# Nanobody design against an MPN domain-containing protein

The nanobody covers a surface of an MPN domain-containing protein made largely of loops and helical segments, where hydrophobic side chains lie beside exposed backbone and several charged groups. All structures and binding outcomes here are computed predictions, not measurements.

Target sequence: MNVRIPKDGNGRIEGGLDIARIMRKILLRQNKLHRKKEYFWTIGLSVKNDIEYIELLTIGVLNKNNVDPVEVFNFTVAKKCKRIILCHNHPSGDTTPSLPDKHITQKIKKGAEVLNIELLDHLIICEGKEFSSFAALKLL

Starting nanobody: QLQLVESGGGLVQAGGSMRLSCAASGSIIDSFMGWHRQAPGKQRELVAAIFNEAQFYDDSVKGRFTISRDNTKNTVYLQMNSLKVEDTAVYYCARLGFFSNDLDYWGQGTQVTVSS

Folding the sequences together gives this model.
């Protein structure tokens, strides 16, 4: 599902902090009950770091059984985008990557390598200002 | 240019404790800060990282090491308890990049040696 990009978030992206802030705004558009769910998004970037699209892929607890790599890259390939970021939220507020988060990220990374798509990062957000970055944590 | 200077390393007996400090030349607010280590003949590995109040640890050090920060002193700390011989390494402070193609910034490192 294509997600409308916030108007104040369509400027130049200088790093993962900018993307985490944009994705937090999107999460906070949901009411309190819906923010208790896990959402999984893909973000396509141009070579100039402009956001080309944001796609919501799944709602529910992340694991390798409910995230299909084909679905991850479907919109990316259709848009001819070569650079992506993964993002999901933890309703608990604890942004520590879980073992399932690590497993699905490695699976998607292998698929990206085959397709010559650059996986720049995987971000974990919450309602608070905290987030984690797989790239910064050397988990990518 | 952000500069990072580590201190606090040295020789310690197994089971002992040690605290490392990393002084930054500028603000560390809104930055991922981390500690890496490199043992002889091994690749450098992330030990712990911190962003705001969120702390992250490698499984090998969970429960023994604590990362913390003091934003007013632009300083990051690594409290190391229950040290093992396997913790012997050069420890580096870093400001960690967010994207896979971003540059990390590194200190010069401080040696930690754990004797049995």
């Amino acid at each position: 599902m294509n997600v409308r990009i916030p108007k104040d978030g369509n400027g130049r992206i200088e790093g993962g902090l900018d993307i985490a802030r944009i994705m937090r705004k999107i999460l906070l558009r949901q009411n309190k009950l819906h923010r208790k769910k896990e959402y999984f998004w893909t973000i396509g970037l141009s070579v100039k770091n402009d956001i080309e699209y944001i796609e919501l892929l799944t709602i529910g607890v992340l694991n390798k059984n409910n995230v299909d790599p084909v679905e991850v890259f479907n919109f990316t390939v259709a848009k001819k985008c070569k650079r992506i970021i993964l993002c999901h939220n933890h309703p608990s507020g604890d942004t520590t990557p879980s073992l399932p988060d690590k497993h699905i990220t490695q699976k998607i990374k292998k698929g990206a390598e085959v397709l010559n798509i650059e996986l720049l990062d995987h971000l974990i957000i919450c309602e608070g200002k905290e987030f984690s970055s797989f790239a910064a944590l050397k988990l990518l | 240019q952000l500069q990072l200077v580590e201190s606090g390393g040295g020789l310690v007996q197994a089971g002992g404790s040690m605290r490392l400090s990393c002084a930054a030349s500028g603000s560390i607010i809104d930055s991922f800060m981390g500690w890496h280590r490199q043992a002889p003949g091994k690749q450098r590995e992330l030990v712990a990282a911190i962003f705001n109040e969120a702390q992250f640890y490698d499984d090998s050090v969970k429960g023994r090491f604590t990362i913390s920060r003091d934003n007013t002193k632009n300083t990051v700390y690594l409290q190391m308890n229950s040290l093992k011989v396997e913790d012997t390494a050069v420890y580096y402070c870093a400001r960690l990049g967010f994207f896979s193609n971003d540059l990390d910034y590194w200190g010069q490192g401080t040696q930690v040696t754990v004797s049995s």

Numbering is sequential along each chain and follows no antibody scheme. At the start, all three binding loops (CDRs) meet the target stretch from F131 to K138, and CDR3 also reaches target G15 and L120. Each round edits the parent sequence, the best design so far.

## Round 1: F56I

In CDR2, F56 rests against target T96, P97, S132 and L137. Replacing it with isoleucine brings a large predicted loss, and the edit is dropped. No reliable pose emerges; a shorter, branched side chain may fail to span the patch that the ring covers.

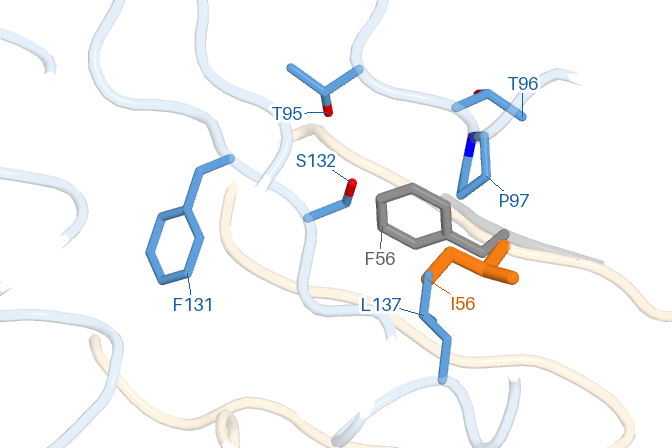
F56I is overlaid on the parent's pose, with the old side chain gray, the new one orange and target residues, including T96, P97 and L137, blue. These views use one predicted model apiece and draw its polar contacts as dashes; the discussion ignores those that don't recur across predictions.

## Round 2: A54F and F99L

A54 in CDR2 only grazes target T95 and E130, while F99 in CDR3 lies against target G15, I85 and L120. Predicted binding is stronger, and both edits enter the parent sequence.

F54 now contacts target T95, E130, S132 and L137. L99 meets target G16 and I85, and its backbone hydrogen-bonds to target D121. The ring may fill space that alanine leaves empty, and leucine may let CDR3 settle closer, but their contributions cannot be separated.

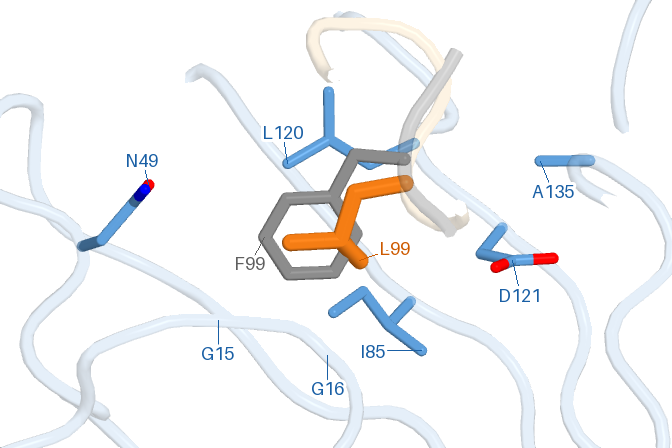
F99L is shown with target G15, G16, I85, L120 and D121.

## Round 3: D102R

D102 in CDR3 has no consistent contact with the target. Arginine here is computed to be strongly unfavorable, so the parent sequence stands. The variant cannot be placed with confidence. No direct contact explains this, though reversing the charge might disturb the loop in this sequence.

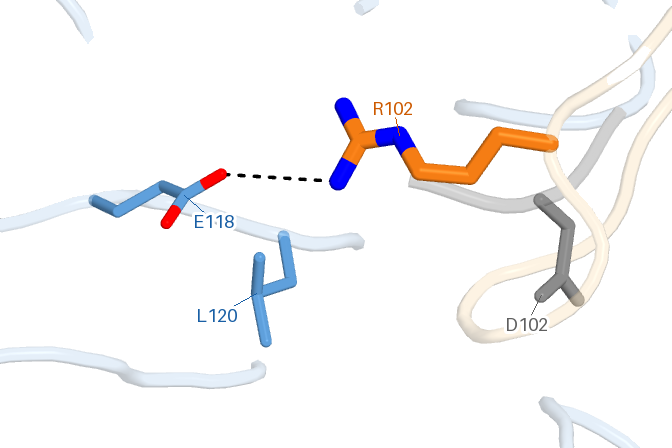
D102R appears alongside target E118 and L120.

## Round 4: E53S, F98A and D102R

E53 in CDR2 touches target E130. In CDR3, F98 covers target G16, L17 and F131, while D102 has no regular partner. Predicted affinity falls sharply, and none of the edits is kept. The binding pose is uncertain. Since D102R alone gives a large loss in this parent, the result says little about the other two edits.

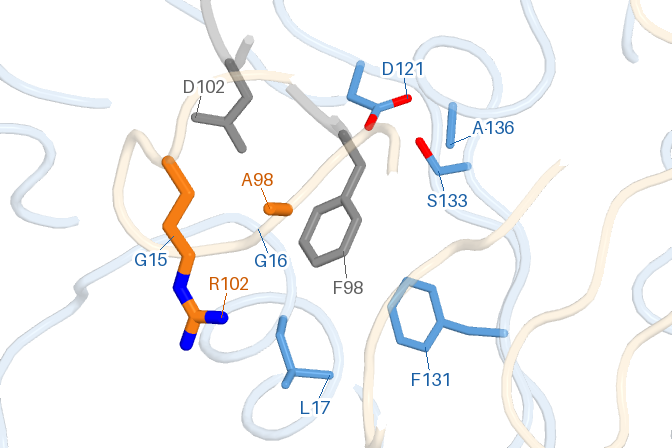
F98A and D102R are superimposed on the parent's pose, with target G16, L17 and F131.

## Round 5: L96P and G97A

In CDR3, L96 leans on target A136, and G97 brushes target A135 and A136. The pair produces a large predicted loss and is discarded. No dependable complex is modelled. Proline restricts the backbone and removes an amide hydrogen, which could distort the loop's base, but neither edit is tested alone.

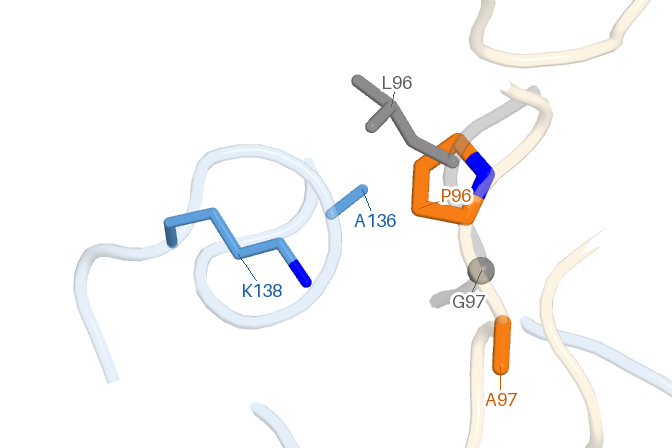
L96P and G97A are drawn with target A136 and K138.

## Round 6: D30F

D30 in CDR1 touches target L17 and forms a salt bridge with target R21. With phenylalanine, predicted binding is much weaker, so aspartate stays. The variant has no credible pose. Losing the charge pair and adding a bulky ring are both plausible causes.

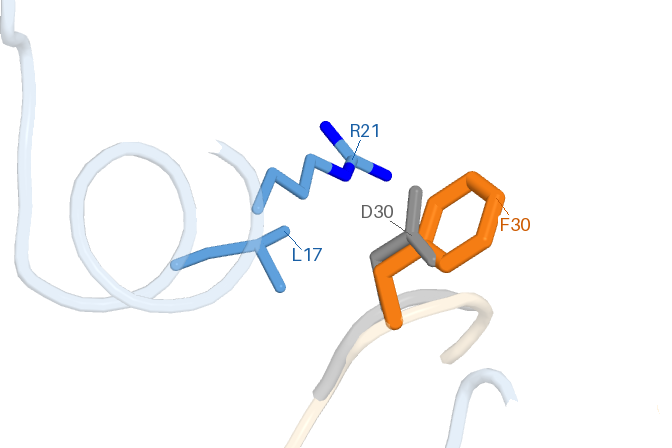
D30F is laid onto the parent's pose beside target L17 and R21.

## Round 7: F56Y and G97A

In the current parent, F56 of CDR2 contacts target L137, and G97 of CDR3 skims target A135 and A136. Predicted affinity rises, and both edits are carried forward.

Y56 reaches target P97 as well as L137, and A97 makes a main-chain hydrogen bond with target A136. Binder S100 also gains a hydrogen bond to the backbone of target L120. Tyrosine preserves the aromatic ring and alanine may steady the loop, so either could help. Alanine's acceptance here points to proline as the likelier problem in round 5.

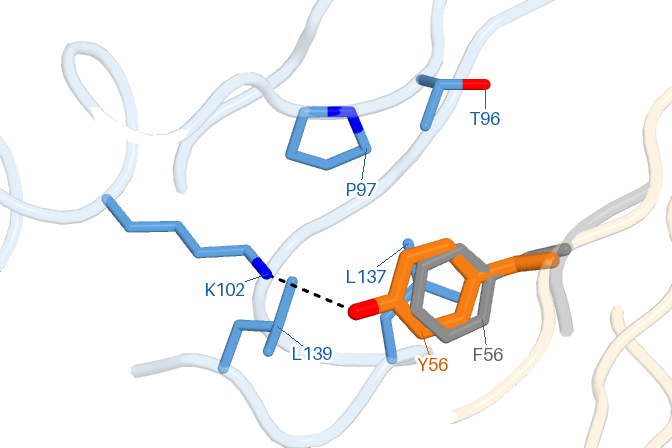
F56Y is shown among target T96, P97, L137 and L139.

## Round 8: F32V and S100F

F32 in CDR1 sits against target F131, S132 and A136. S100 in CDR3 hydrogen-bonds to the backbone of target L119 and L120. The combination is computed to be highly unfavorable and is set aside. It yields no trustworthy pose. Valine offers less packing surface, and phenylalanine replaces serine's hydroxyl with bulk; either change could be responsible.

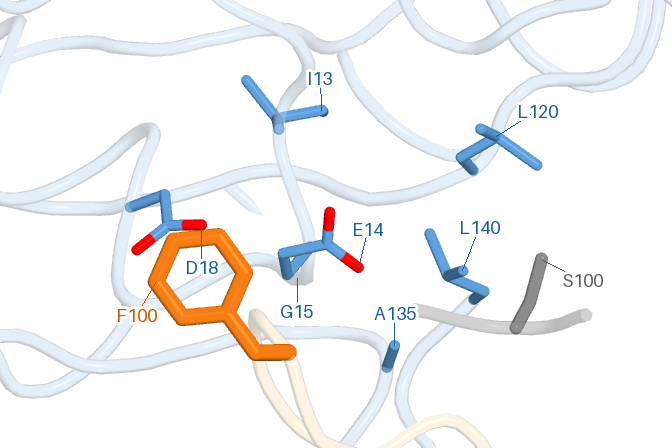
S100F is overlaid on the parent's pose with target I13, E14, G15 and L120.

## Round 9: F98A

F98 in CDR3 lies across target G16, L17 and F131, and its backbone hydrogen-bonds to target S133. Trimming it to alanine gives a predicted gain, and A98 joins the parent sequence.

A98 touches only target G16, while neighboring L99 regains its backbone hydrogen bond to target D121. Removing the ring may let the loop seat better, outweighing the lost packing.

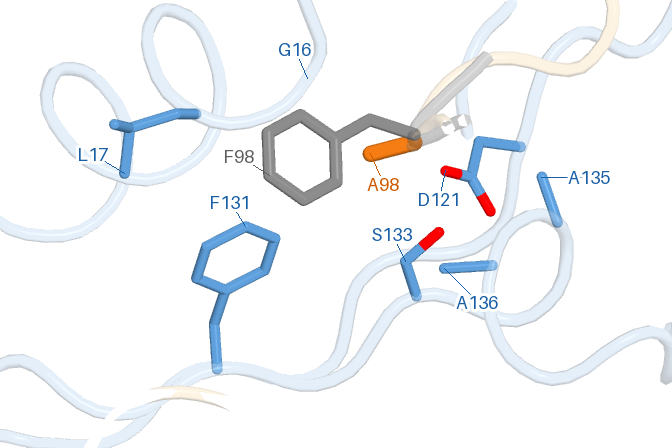
F98A appears with target G16, L17, D121, F131 and S133.

## Round 10: L96P and D102R

Within CDR3, L96 still contacts target A136, and D102 now lightly touches target E14 and G15. Predicted binding is far weaker, leaving the parent sequence unchanged. The pose is unresolved. Both edits feature in earlier losses, so neither can be singled out.

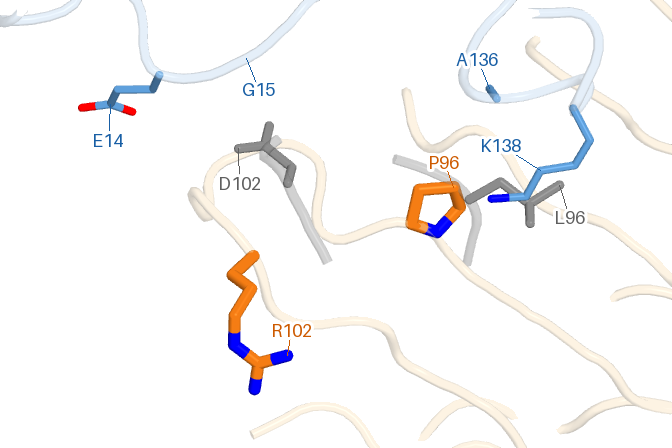
L96P and D102R are placed on the parent's pose with target E14, G15, A136 and K138.

## Round 11: D30E and L96V

D30 in CDR1 pairs with target R21 and touches L17, while L96 in CDR3 meets target A136. These conservative edits bring a large predicted loss and are not retained. No convincing pose is found. Charge and hydrophobic character are preserved, which suggests that length or shape matters at one or both positions.

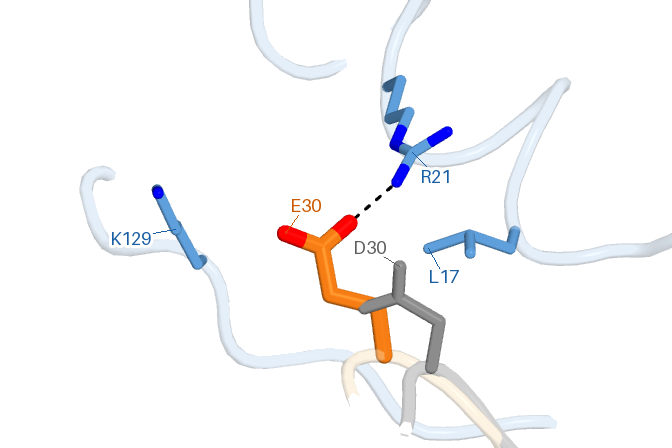
D30E is drawn with target L17, R21 and K129.

## Round 12: E53T and F54L

In CDR2, E53 and F54 both hydrogen-bond through their backbones to target E130, and F54 also covers target T96, S132 and L137. Predicted affinity is essentially unchanged, and the parent sequence stays.

L54 keeps only the contact with target S132, while binder T53 and N52 hydrogen-bond to target E130. The new polar contacts may offset the reduced packing.

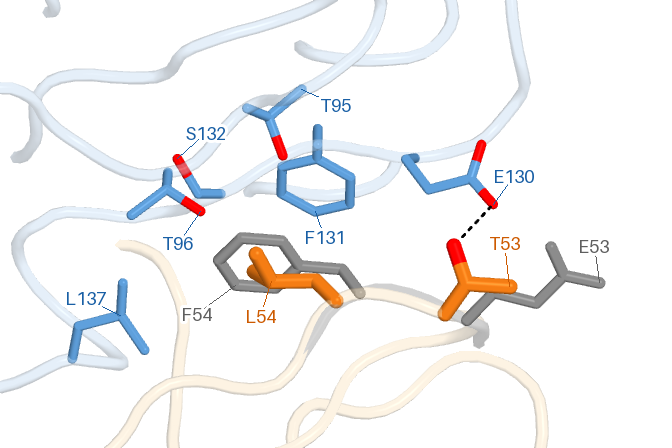
E53T and F54L are shown with target T96, E130, S132 and L137.

## Round 13: F51Y

F51 in CDR2 rests on target F131. Tyrosine is computed to be unfavorable and is not adopted. Y51 still meets F131, and binder N52 gains contact with target E130, so the contacts do not explain the loss.

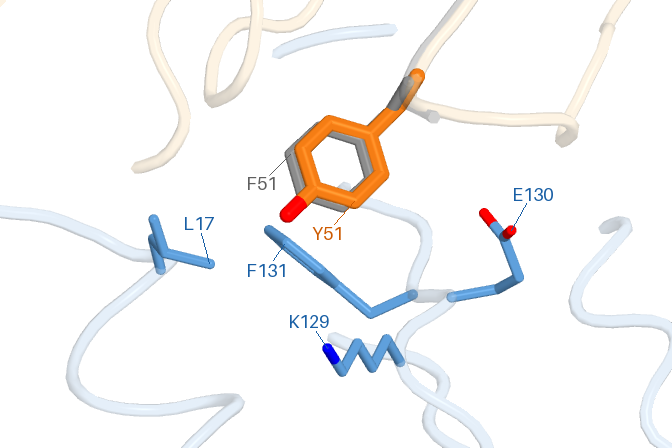
F51Y appears beside target L17, K129, E130 and F131.

## Round 14: F51R, D102R and L103K

F51 in CDR2 contacts target F131. In CDR3, D102 grazes target E14 and G15, and L103 has no lasting target contact. Together the edits yield a predicted gain, and all three pass into the parent sequence.

R51 stays against target F131 and adds a salt bridge with target E130, a site that plausibly suits arginine's long stem and charged tip. R102 hydrogen-bonds to the backbone of target I13 and E14, while K103 finds no stable partner. No edit is isolated, but the earlier losses with D102R suggest that its effect depends on the surrounding sequence.

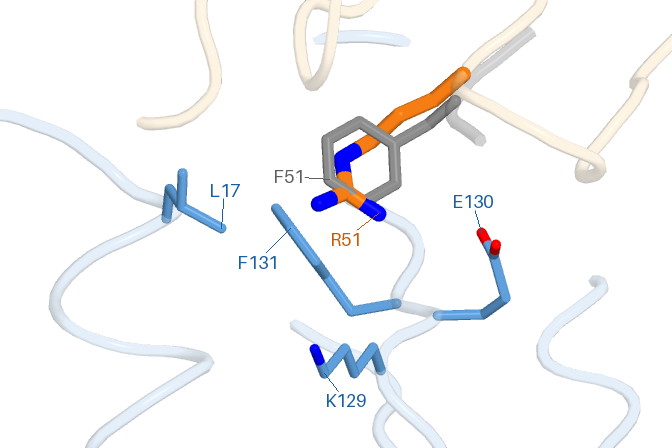
F51R is shown with target L17, K129, E130 and F131.

## Round 15: R51I and R102Y

R51 in CDR2 engages target E130 and F131, and R102 in CDR3 bonds to the backbone of target I13 and E14. Predicted affinity falls, so both arginines remain.

I51 touches target F131 but loses the salt bridge. Y102 hydrogen-bonds to target N49 and the I13 backbone, and lies against E14 and G15. Binder N101 gains a hydrogen bond to target N49, while binder S100 loses packing against target L120. The missing charge pair may outweigh the new contacts, though either edit could contribute.

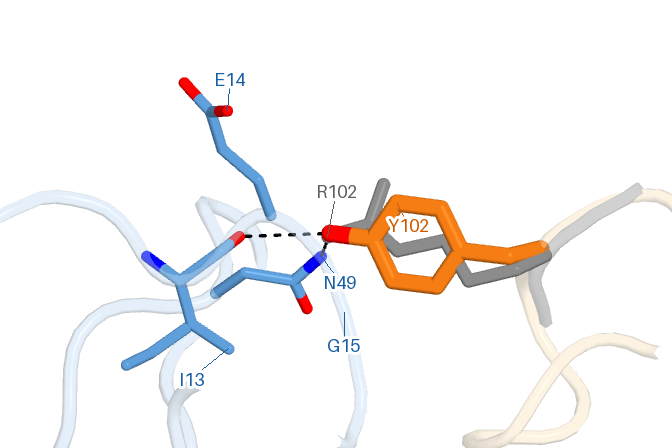
R102Y is drawn with target I13, E14, G15 and N49.

## The final design and what the target wants

The best design comes from round 14, and its predicted binding is far stronger than that of the starting nanobody. It has a confidently modelled interface and carries F51R, A54F, F56Y, G97A, F98A, F99L, D102R and L103K.

Final sequence: QLQLVESGGGLVQAGGSMRLSCAASGSIIDSFMGWHRQAPGKQRELVAAIRNEFQYYDDSVKGRFTISRDNTKNTVYLQMNSLKVEDTAVYYCARLAALSNRKDYWGQGTQVTVSS

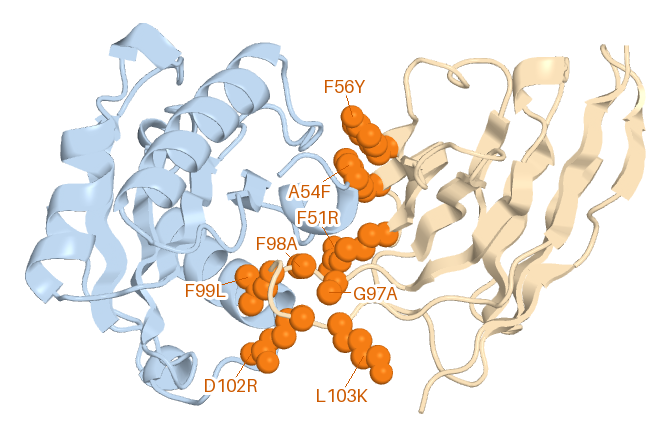
The whole final complex shows the target in pale blue and the binder in pale orange, with side chains that differ from the start as orange spheres.

The predictions favor hydrophobic cover over target F131 to L137, supplied by binder F32, F54, Y56, L96 and framework L46. An aromatic ring is preferred at position 56, whereas 54 tolerates leucine alongside E53T. Complementary charges flank this patch, with binder R51 against target E130 and binder D104 against target K138.

In CDR3, they favor alanines at 97 and 98, leucine at 99 and serine at 100, an arrangement that supports hydrogen bonds to target A136, D121 and L120. Arginine at 102 can reach the backbone of target I13 and E14, but appears in a gain only with F51R and L103K, after other changes to the loop.

The predictions argue against isoleucine at 56, tyrosine at 51 and phenylalanine at 30, even though D30 is not among the final contacts. They also advise caution in replacing L96, shrinking F32 or enlarging S100, although that evidence comes only from combined edits.